# Fitting a nanobody to a HigA2-like helix-turn-helix protein

A protein surface that mixes oily and polar groups asks two things of a binder: to cover the hydrocarbon closely, and to replace the hydrogen bonds that polar groups lose when water is displaced. The site on this target, a HigA2-like helix-turn-helix domain-containing protein from Pseudomonadaceae, posed that problem. Its helices and connecting loops carried leucine, valine and phenylalanine among glutamines and acidic residues.

Target sequence: MGMIEASSGNLYADLGHTDADTMQAKAQTVVAIHQAIEDQQLSLDSAARLTGISRDELLAILSGQFRDHTLSALGRMQMEIHQCTKK

Starting nanobody (VHH): EVQLVESGGGLVQAGGSLRLSCAASGFTFSINWETWYRQAPGKEREWVAAITRGGRTYYADSVKGRFTISRDNSKNTVYLQMNSLKPEDTAVYYCNVFVIDSSNMVHDYWGQGTQVTVSS

Here is the predicted structure of the unmutated complex.
Amino acid sequence: MGMIEASSGNLYADLGHTDADTMQAKAQTVVAIHQAIEDQQLSLDSAARLTGISRDELLAILSGQFRDHTLSALGRMQMEIHQCTKK
Amino acid sequence: EVQLVESGGGLVQAGGSLRLSCAASGFTFSINWETWYRQAPGKEREWVAAITRGGRTYYADSVKGRFTISRDNSKNTVYLQMNSLKPEDTAVYYCNVFVIDSSNMVHDYWGQGTQVTVSS
């Protein structure tokens, strides 16, 4: 088991003068999640199950409350939804 | 500057109806996702309904079947039709939108909120 890139160094990268860039990257990932859910006509319950989070938490993320989620976690959610439609 | 203008709140008796509007101005790109939230005094803000760019809708269980979200893309306006209102629907309602600006950057914006009060 390796250490996740959530070390104290990454914490500082999420603060200060780079916060806007980090939030922009997260927002772009969330837009891609929007698109994937819509393209696949997934119910909110199905998308939540695929991403492993509650329906309410998924809605919060989709509606702009994603600051406390890491970019890598959001990217994993996007990938999980895309893999569902491979067929 | 981007502005969201909420309207349509007010005082209504239980069982009544209100229609909220969230009009976006100050930008020329499409709304990617719009969500209505509400917050009652002393409680955490909770999502209520959402509509995607493609028109799919989602509702919190507490409002499903009573509330309807819709959008008029030509006016950059999203609506929340609230029927069969209950005292527990009393809250300040906020709209939140995602937009992509002309530089292909994503922004989220919040309105100032509109009060809905449902008396028994």
């Amino acid at each position: 088991m390796g250490m996740i890139e959530a070390s104290s160094g990454n914490l500082y990268a999420d603060l200060g003068h780079t916060d806007a860039d980090t939030m922009q990257a997260k927002a772009q990932t969330v837009v891609a999640i929007h698109q994937a859910i819509e393209d696949q006509q997934l119910s909110l319950d199905s998308a939540a199950r695929l991403t492993g989070i509650s329906r309410d938490e998924l809605l919060a993320i989709l509606s702009g409350q994603f600051r406390d989620h890491t970019l890598s976690a959001l990217g994993r959610m996007q990938m999980e939804i895309h893999q569902c439609t491979k067929k | 500057e981007v502005q969201l203008v909420e309207s349509g709140g007010g005082l209504v008796q239980a069982g009544g109806s209100l229609r909220l509007s969230c009009a976006a101005s100050g930008f020329t790109f499409s709304i990617n996702w719009e969500t209505w939230y509400r917050q009652a005094p002393g409680k955490e803000r909770e999502w209520v309904a959402a509509i995607t760019r493609g028109g799919r809708t989602y509702y919190a269980d507490s409002v499903k079947g009573r509330f309807t979200i819709s959008r008029d893309n030509s006016k950059n306006t999203v609506y929340l039709q609230m029927n069969s209102l209950k005292p527990e629907d009393t809250a300040v309602y906020y709209c939140n939108v995602f937009v992509i600006d002309s530089s292909n950057m994503v922004h989220d914006y919040w309105g100032q909120g509109t009060q809905v009060t449902v008396s028994s």

Residues are numbered sequentially along each chain, without an antibody numbering scheme. All structures and effects on binding described here were computed, and none was measured. Each round altered the incumbent, the leading design at that point, and was judged against it. The first incumbent was the starting nanobody, which could not be placed reliably on the target.

## Round 1: Phe98→Leu

This change in CDR3 was predicted to diminish binding. Leucine kept the position hydrophobic but gave up the flat aromatic ring. Neither version had a dependable binding mode, so no particular contact could be blamed, and Phe98 stayed.

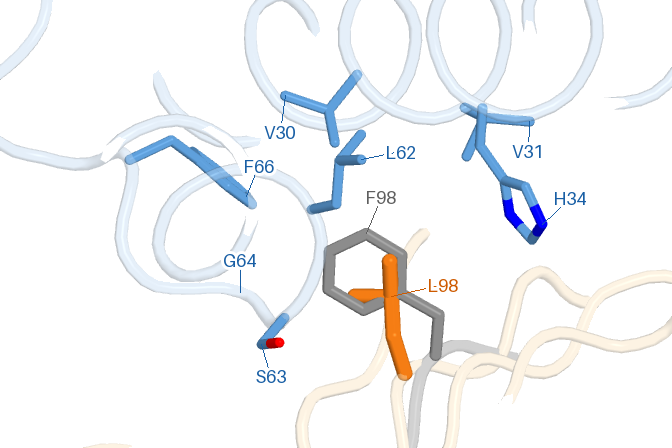
Phe98→Leu near target Val31, His34 and Phe66, with the old side chain in gray, the new one in orange and target residues in blue. Here and below, any dashes link polar atoms that lie close in one sampled model; only those that persist from model to model count as bonds in the text.

## Round 2: Val106→Thr

Threonine at this CDR3 position diminished predicted binding. It is close to valine in shape, with a hydroxyl in place of one methyl group. The nanobody's placement remained uncertain, leaving the result unexplained, and the change was dropped.

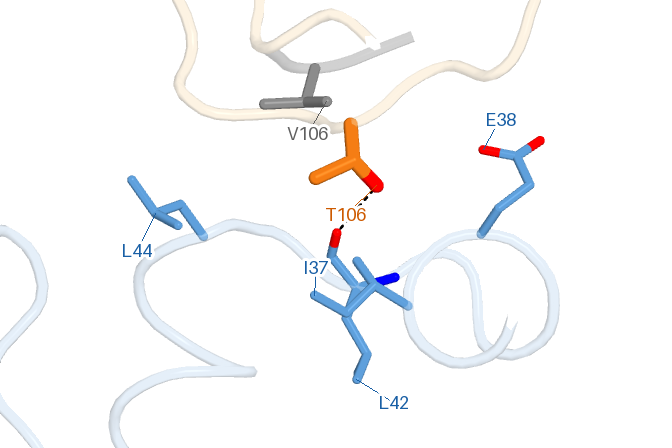
Val106→Thr with target Ile37, Glu38, Leu42 and Leu44, the old binder overlaid on the new pose.

## Round 3: Met105→Val

Binding was predicted to diminish when the neighboring CDR3 methionine became valine. A long, flexible side chain gave way to a short, branched one, but again there was no trustworthy complex to interpret. The starting design remained the incumbent.

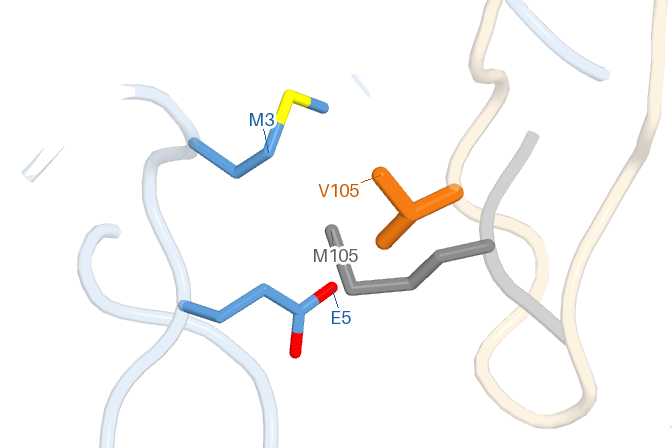
Met105→Val with target Met3 and Glu5, the old binder overlaid on the new pose.

## Round 4: Val106→Pro

Proline at this CDR3 position was predicted to boost binding. A well-defined complex appeared for the first time, with Pro106 resting against target Met23, Ala27 and Phe66. Proline offers a compact nonpolar surface and also restricts the backbone, so it may have both suited this hydrophobic patch and held the loop in a useful shape. This variant became the incumbent.

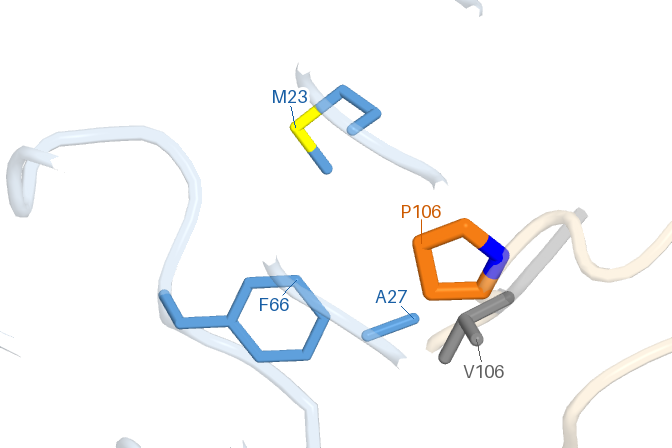
Val106→Pro with target Met23, Ala27 and Phe66, the old binder overlaid on the new pose.

## Round 5: Arg56→Tyr

The swap to tyrosine in CDR2 was predicted to diminish binding. Arg56 had hydrogen-bonded to the backbone of target Ile37, Gln41 and Leu42 while lying against Glu38, Gln41 and Leu42. With tyrosine, the placement became unreliable again. Arginine can donate hydrogen bonds to several carbonyls at the end of a helix, which a single phenolic hydroxyl probably could not match. Arg56 was kept.

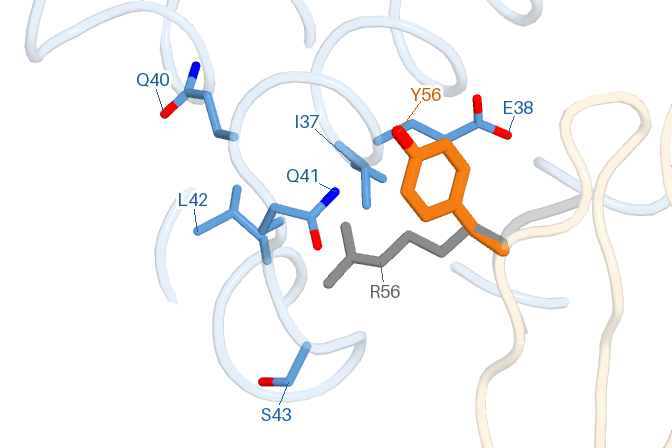
Arg56→Tyr beside target Ile37, Glu38, Gln41 and Leu42.

## Round 6: Thr52→Ser

Removing a methyl group from this CDR2 residue gave a large boost in predicted binding. Threonine and serine both hydrogen-bonded to target Glu38, and elsewhere binder Asn104 lost its contact with target Gln24. Those contacts did not explain the gain, although the smaller residue may have let the hydroxyl meet the carboxylate with less crowding. Ser52 was carried forward.

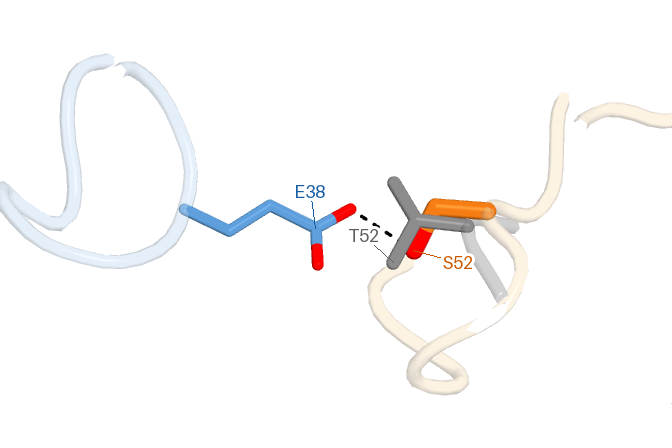
Thr52→Ser beside target Glu38.

## Round 7: Ile100→Trp

Tryptophan at this CDR3 position was predicted to diminish binding sharply. Ile100 had only grazed target Ala27 and Val31, whereas the indole lay against both and against Gln28. The backbone of binder Asn104 also gained a hydrogen bond to target Gln24. The added contacts did not account for the loss; one possibility is that the bulky ring strained the loop. The incumbent kept Ile100.

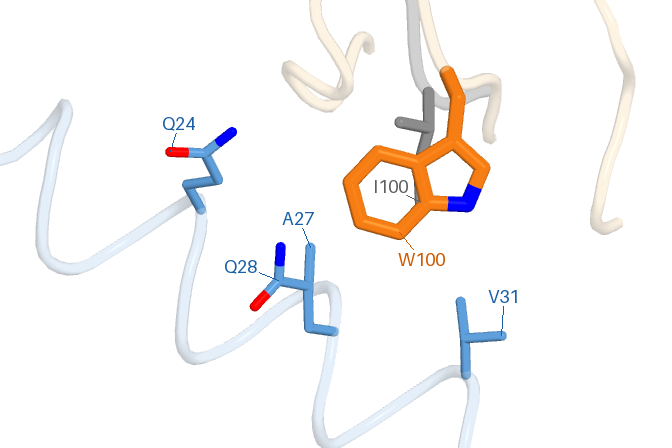
Ile100→Trp near target Gln24, Ala27, Gln28 and Val31.

## Round 8: Tyr58→Gln

Predicted binding was greatly diminished by this CDR2 change. Tyr58 had covered target Leu44, and the glutamine variant had no well-defined position on the target. An aromatic face is a good partner for leucine, and a flexible polar amide probably could not provide the same cover. Tyr58 stayed.

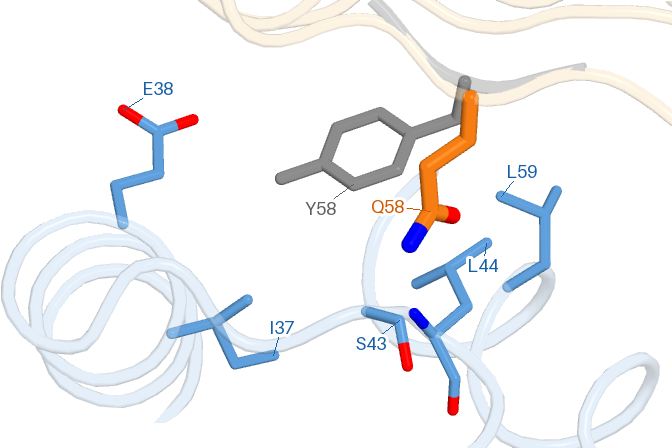
Tyr58→Gln near target Ile37, Leu44 and Leu59, the variant overlaid on the earlier design's pose.

## Round 9: Pro106→Trp

Replacing the CDR3 proline with tryptophan was predicted to diminish binding substantially. Trp106 still touched target Met23, Ala27 and Phe66, and added Gln24. Binder Trp47, Phe98 and Ile100 also gained contacts, with target Asp56, Val30 and Val31 respectively.

However, the backbone of binder Ser103 lost its hydrogen bond to target Gln24, and binder Met105 left target Ala20. This suggested that the loop's shape mattered more than extra hydrophobic surface. The change was discarded.

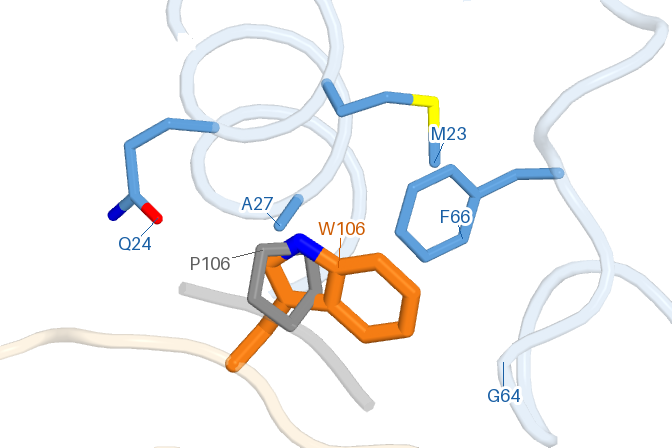
Pro106→Trp among target Met23, Gln24, Ala27 and Phe66.

## Round 10: Pro106→Thr

Threonine in the same place also greatly diminished predicted binding. Where proline had sat against target Met23, Ala27 and Phe66, this variant could not be positioned with confidence. Valine had not supported a defined complex either, so modest size alone seemed insufficient, pointing again to proline's ring. Pro106 remained.

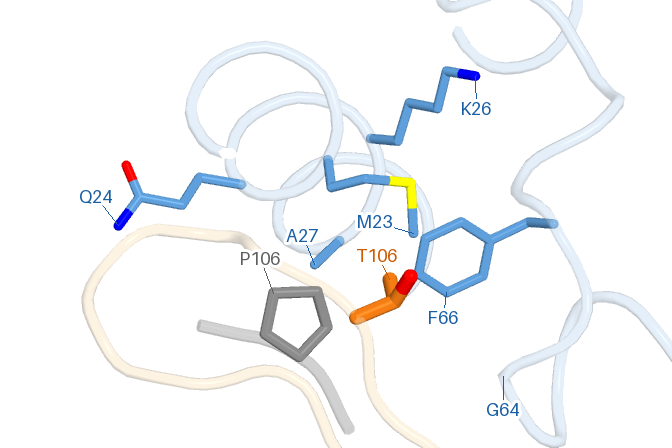
Pro106→Thr near target Met23, Ala27 and Phe66, the variant overlaid on the earlier design's pose.

## Round 11: Phe98→Leu

Made this time in the incumbent carrying Pro106 and Ser52, this CDR3 change was predicted to diminish binding severely. Phe98 had lain against target His34, Ser63, Gly64 and Phe66, and with leucine the complex lost its definition. A broad ring plausibly suited the target's aromatic side chains and flat glycine backbone better than a branched chain did. Phe98 was retained.

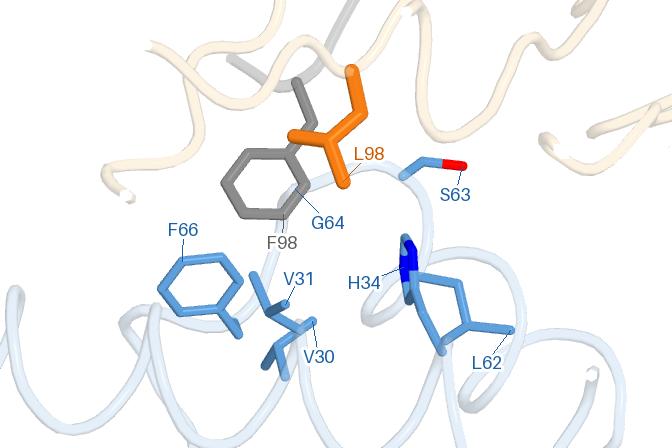
Phe98→Leu among target His34, Ser63, Gly64 and Phe66.

## Round 12: Phe98→Gln

With glutamine at that position, binding was again predicted to diminish by a wide margin. The ring's packing was replaced by hydrogen bonds to target His34 and the backbone of target Leu62, and the nanobody shifted. Binder Gly54 gained a backbone hydrogen bond to target Glu38, and Pro106 reached target Val31.

Meanwhile, binder Trp47 and Ser103 lost their hydrogen bonds to target Asp56 and Gln24, and Met105 lost its contact with target Ala20. Neither an aliphatic nor a polar side chain had matched phenylalanine, suggesting that the aromatic ring mattered. The incumbent stood.

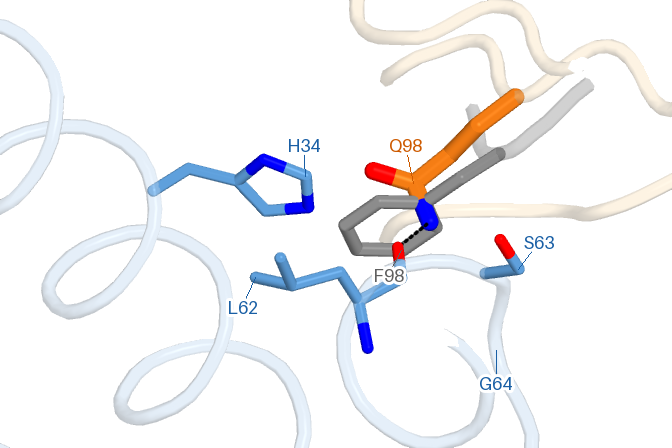
Phe98→Gln with target His34, Leu62, Ser63 and Gly64, the old binder overlaid on the new pose.

## Round 13: Pro106→Tyr

This CDR3 change was predicted to diminish binding strongly. Tyr106 kept the contacts with target Ala27 and Phe66, lost Met23, and hydrogen-bonded through its backbone to target Gln24. Binder Asn32 gained a hydrogen bond to target His34, but Ser103 lost its backbone bond to Gln24, as it had with tryptophan. Every alternative tried at position 106 lacked proline's backbone constraint, a plausible common cause of their weaker predictions. Proline was kept.

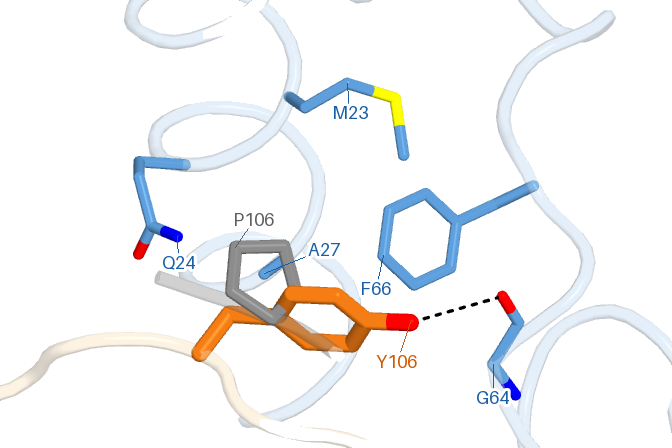
Pro106→Tyr among target Met23, Gln24, Ala27 and Phe66.

## Round 14: Ala50→Tyr

Enlarging this CDR2 residue greatly diminished predicted binding. Ala50 had just brushed target Leu59; tyrosine made fuller contact, but the nanobody moved. Binder Tyr37 gained contact with target Ser63, while Gly54 and Tyr58 gained hydrogen bonds to target Glu38 and the Leu42 backbone, respectively.

In exchange, binder Trp33 lost target Leu62 and Ser63, and Phe98 lost Ser63. The ring may have acted as a wedge, displacing neighbors that already fitted. Ala50 stayed.

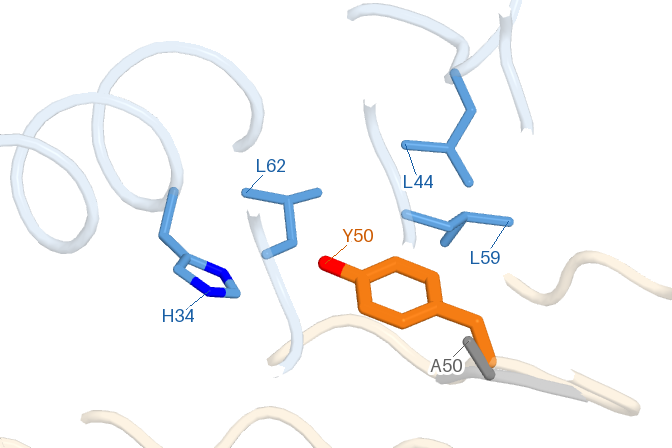
Ala50→Tyr with target His34, Leu44, Leu59 and Leu62, the old binder overlaid on the new pose.

## Round 15: Gly54→Arg

Arginine at this CDR2 position was predicted to boost binding. Glycine had made only glancing contact with target Glu38. Arg54 lay along target Gln35 and Glu38 and formed a salt bridge with target Asp39. A long, positively charged side chain was a natural match for this acidic stretch of helix, which probably explained the gain. Arg54 joined the incumbent.

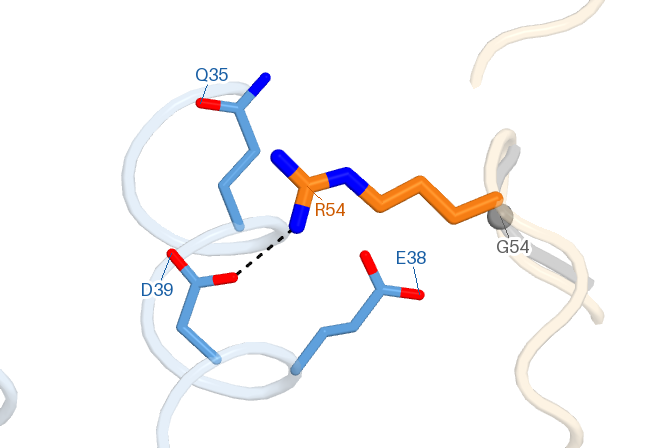
Gly54→Arg beside target Gln35, Glu38 and Asp39.

## Round 16: Glu34→Ala + Thr35→Lys + Asp108→Phe

Together, these changes, two in CDR1 and one in CDR3, were predicted to boost binding. Binder position 34 had no persistent target contact as either glutamate or alanine. Thr35 had only skimmed target Leu59 and Ser63, whereas Lys35 lay against Leu59 and Leu62 and hydrogen-bonded to target His34 and the Leu62 backbone. Asp108 had lightly touched target Ser63, Gly64 and Gln65; Phe108 settled against Ser63, Gly64 and Phe66.

The nanobody shifted as well. Framework Tyr37 traded a hydrogen bond to target Gln65 for one to the Leu59 backbone and gained packing against Leu59 and Ser63, while binder Trp33 lost target Leu62 and Ser63.

Lysine's hydrocarbon stem and polar tip seemed suited to this mixed surface, and removing two carboxylates may have eased the approach to an acidic target. No single change could be credited, and all three were carried forward.

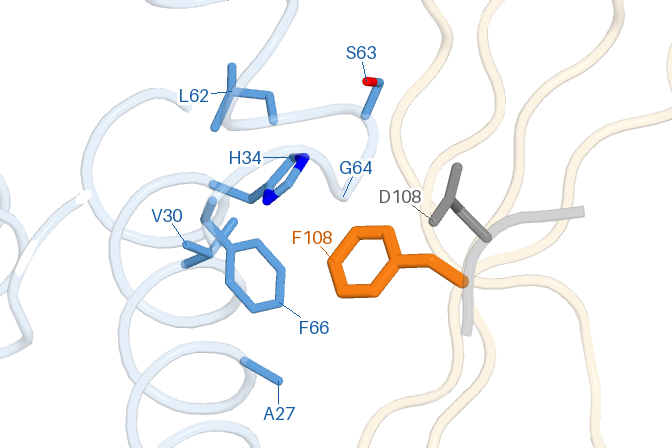
Asp108→Phe near target His34, Ser63, Gly64 and Phe66.

## Round 17: Phe108→Leu

Leucine at this CDR3 position was predicted to diminish binding markedly. Of phenylalanine's contacts with target Ser63, Gly64 and Phe66, only Gly64 remained, and the nanobody adopted a different pose. The ring therefore seemed important to this arrangement, although the comparison did not show how much of the previous round's gain it had supplied. Phe108 was kept.

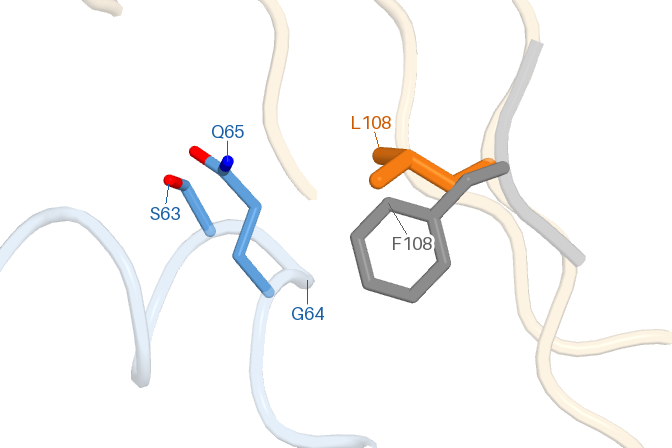
Phe108→Leu with target Ser63, Gly64 and Gln65, the old binder overlaid on the new pose.

## The resulting design

The best design overall was the incumbent from round 16, carrying Glu34→Ala + Thr35→Lys + Thr52→Ser + Gly54→Arg + Val106→Pro + Asp108→Phe. It had a confidently modelled interface and was predicted to bind far better than the starting nanobody.

Final sequence: EVQLVESGGGLVQAGGSLRLSCAASGFTFSINWAKWYRQAPGKEREWVAAISRRGRTYYADSVKGRFTISRDNSKNTVYLQMNSLKPEDTAVYYCNVFVIDSSNMPHFYWGQGTQVTVSS

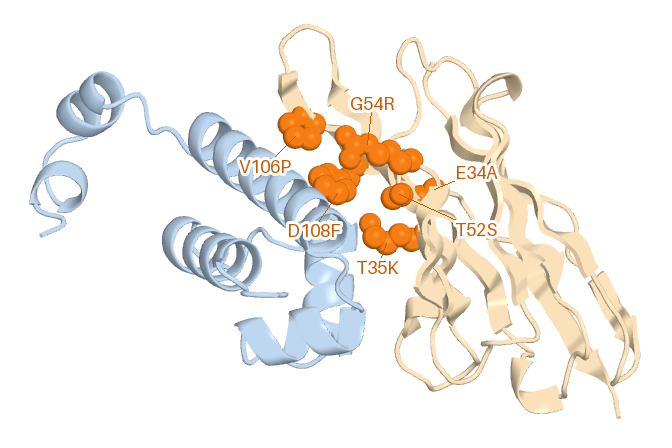
The whole final complex, with the target in pale blue, the binder in pale orange and side chains that differ from the start as orange spheres.

## What this target wants from a binder

The predictions favored a compact, constrained CDR3 against the target helix bearing Ala27, Gln28 and Val31, with proline at binder position 106 and isoleucine rather than tryptophan at 100. Aromatic rings were preferred at 98, which finally lay against target Val31 and His34, and at 108, over target Ser63, Gly64 and Phe66.

In CDR2, they favored a small hydroxyl at 52 for target Glu38, arginine at 56 for the backbone around target Gln41, and tyrosine at 58 over target Leu44. Arginine was also preferred to glycine at 54, although its salt bridge was not among the final contacts. Binder Lys35, Tyr37 and Trp47 covered target Leu59, though their separate contributions went untested, as did the like-charge pairing of binder Asp61 with target Asp45.

The predictions argued against adding bulk at binder positions 50, 100 and 106, and against giving up the rings at 58, 98 and 108. Extra contacts often came with weaker predicted binding, so a new side chain is best judged by what happens to the whole interface.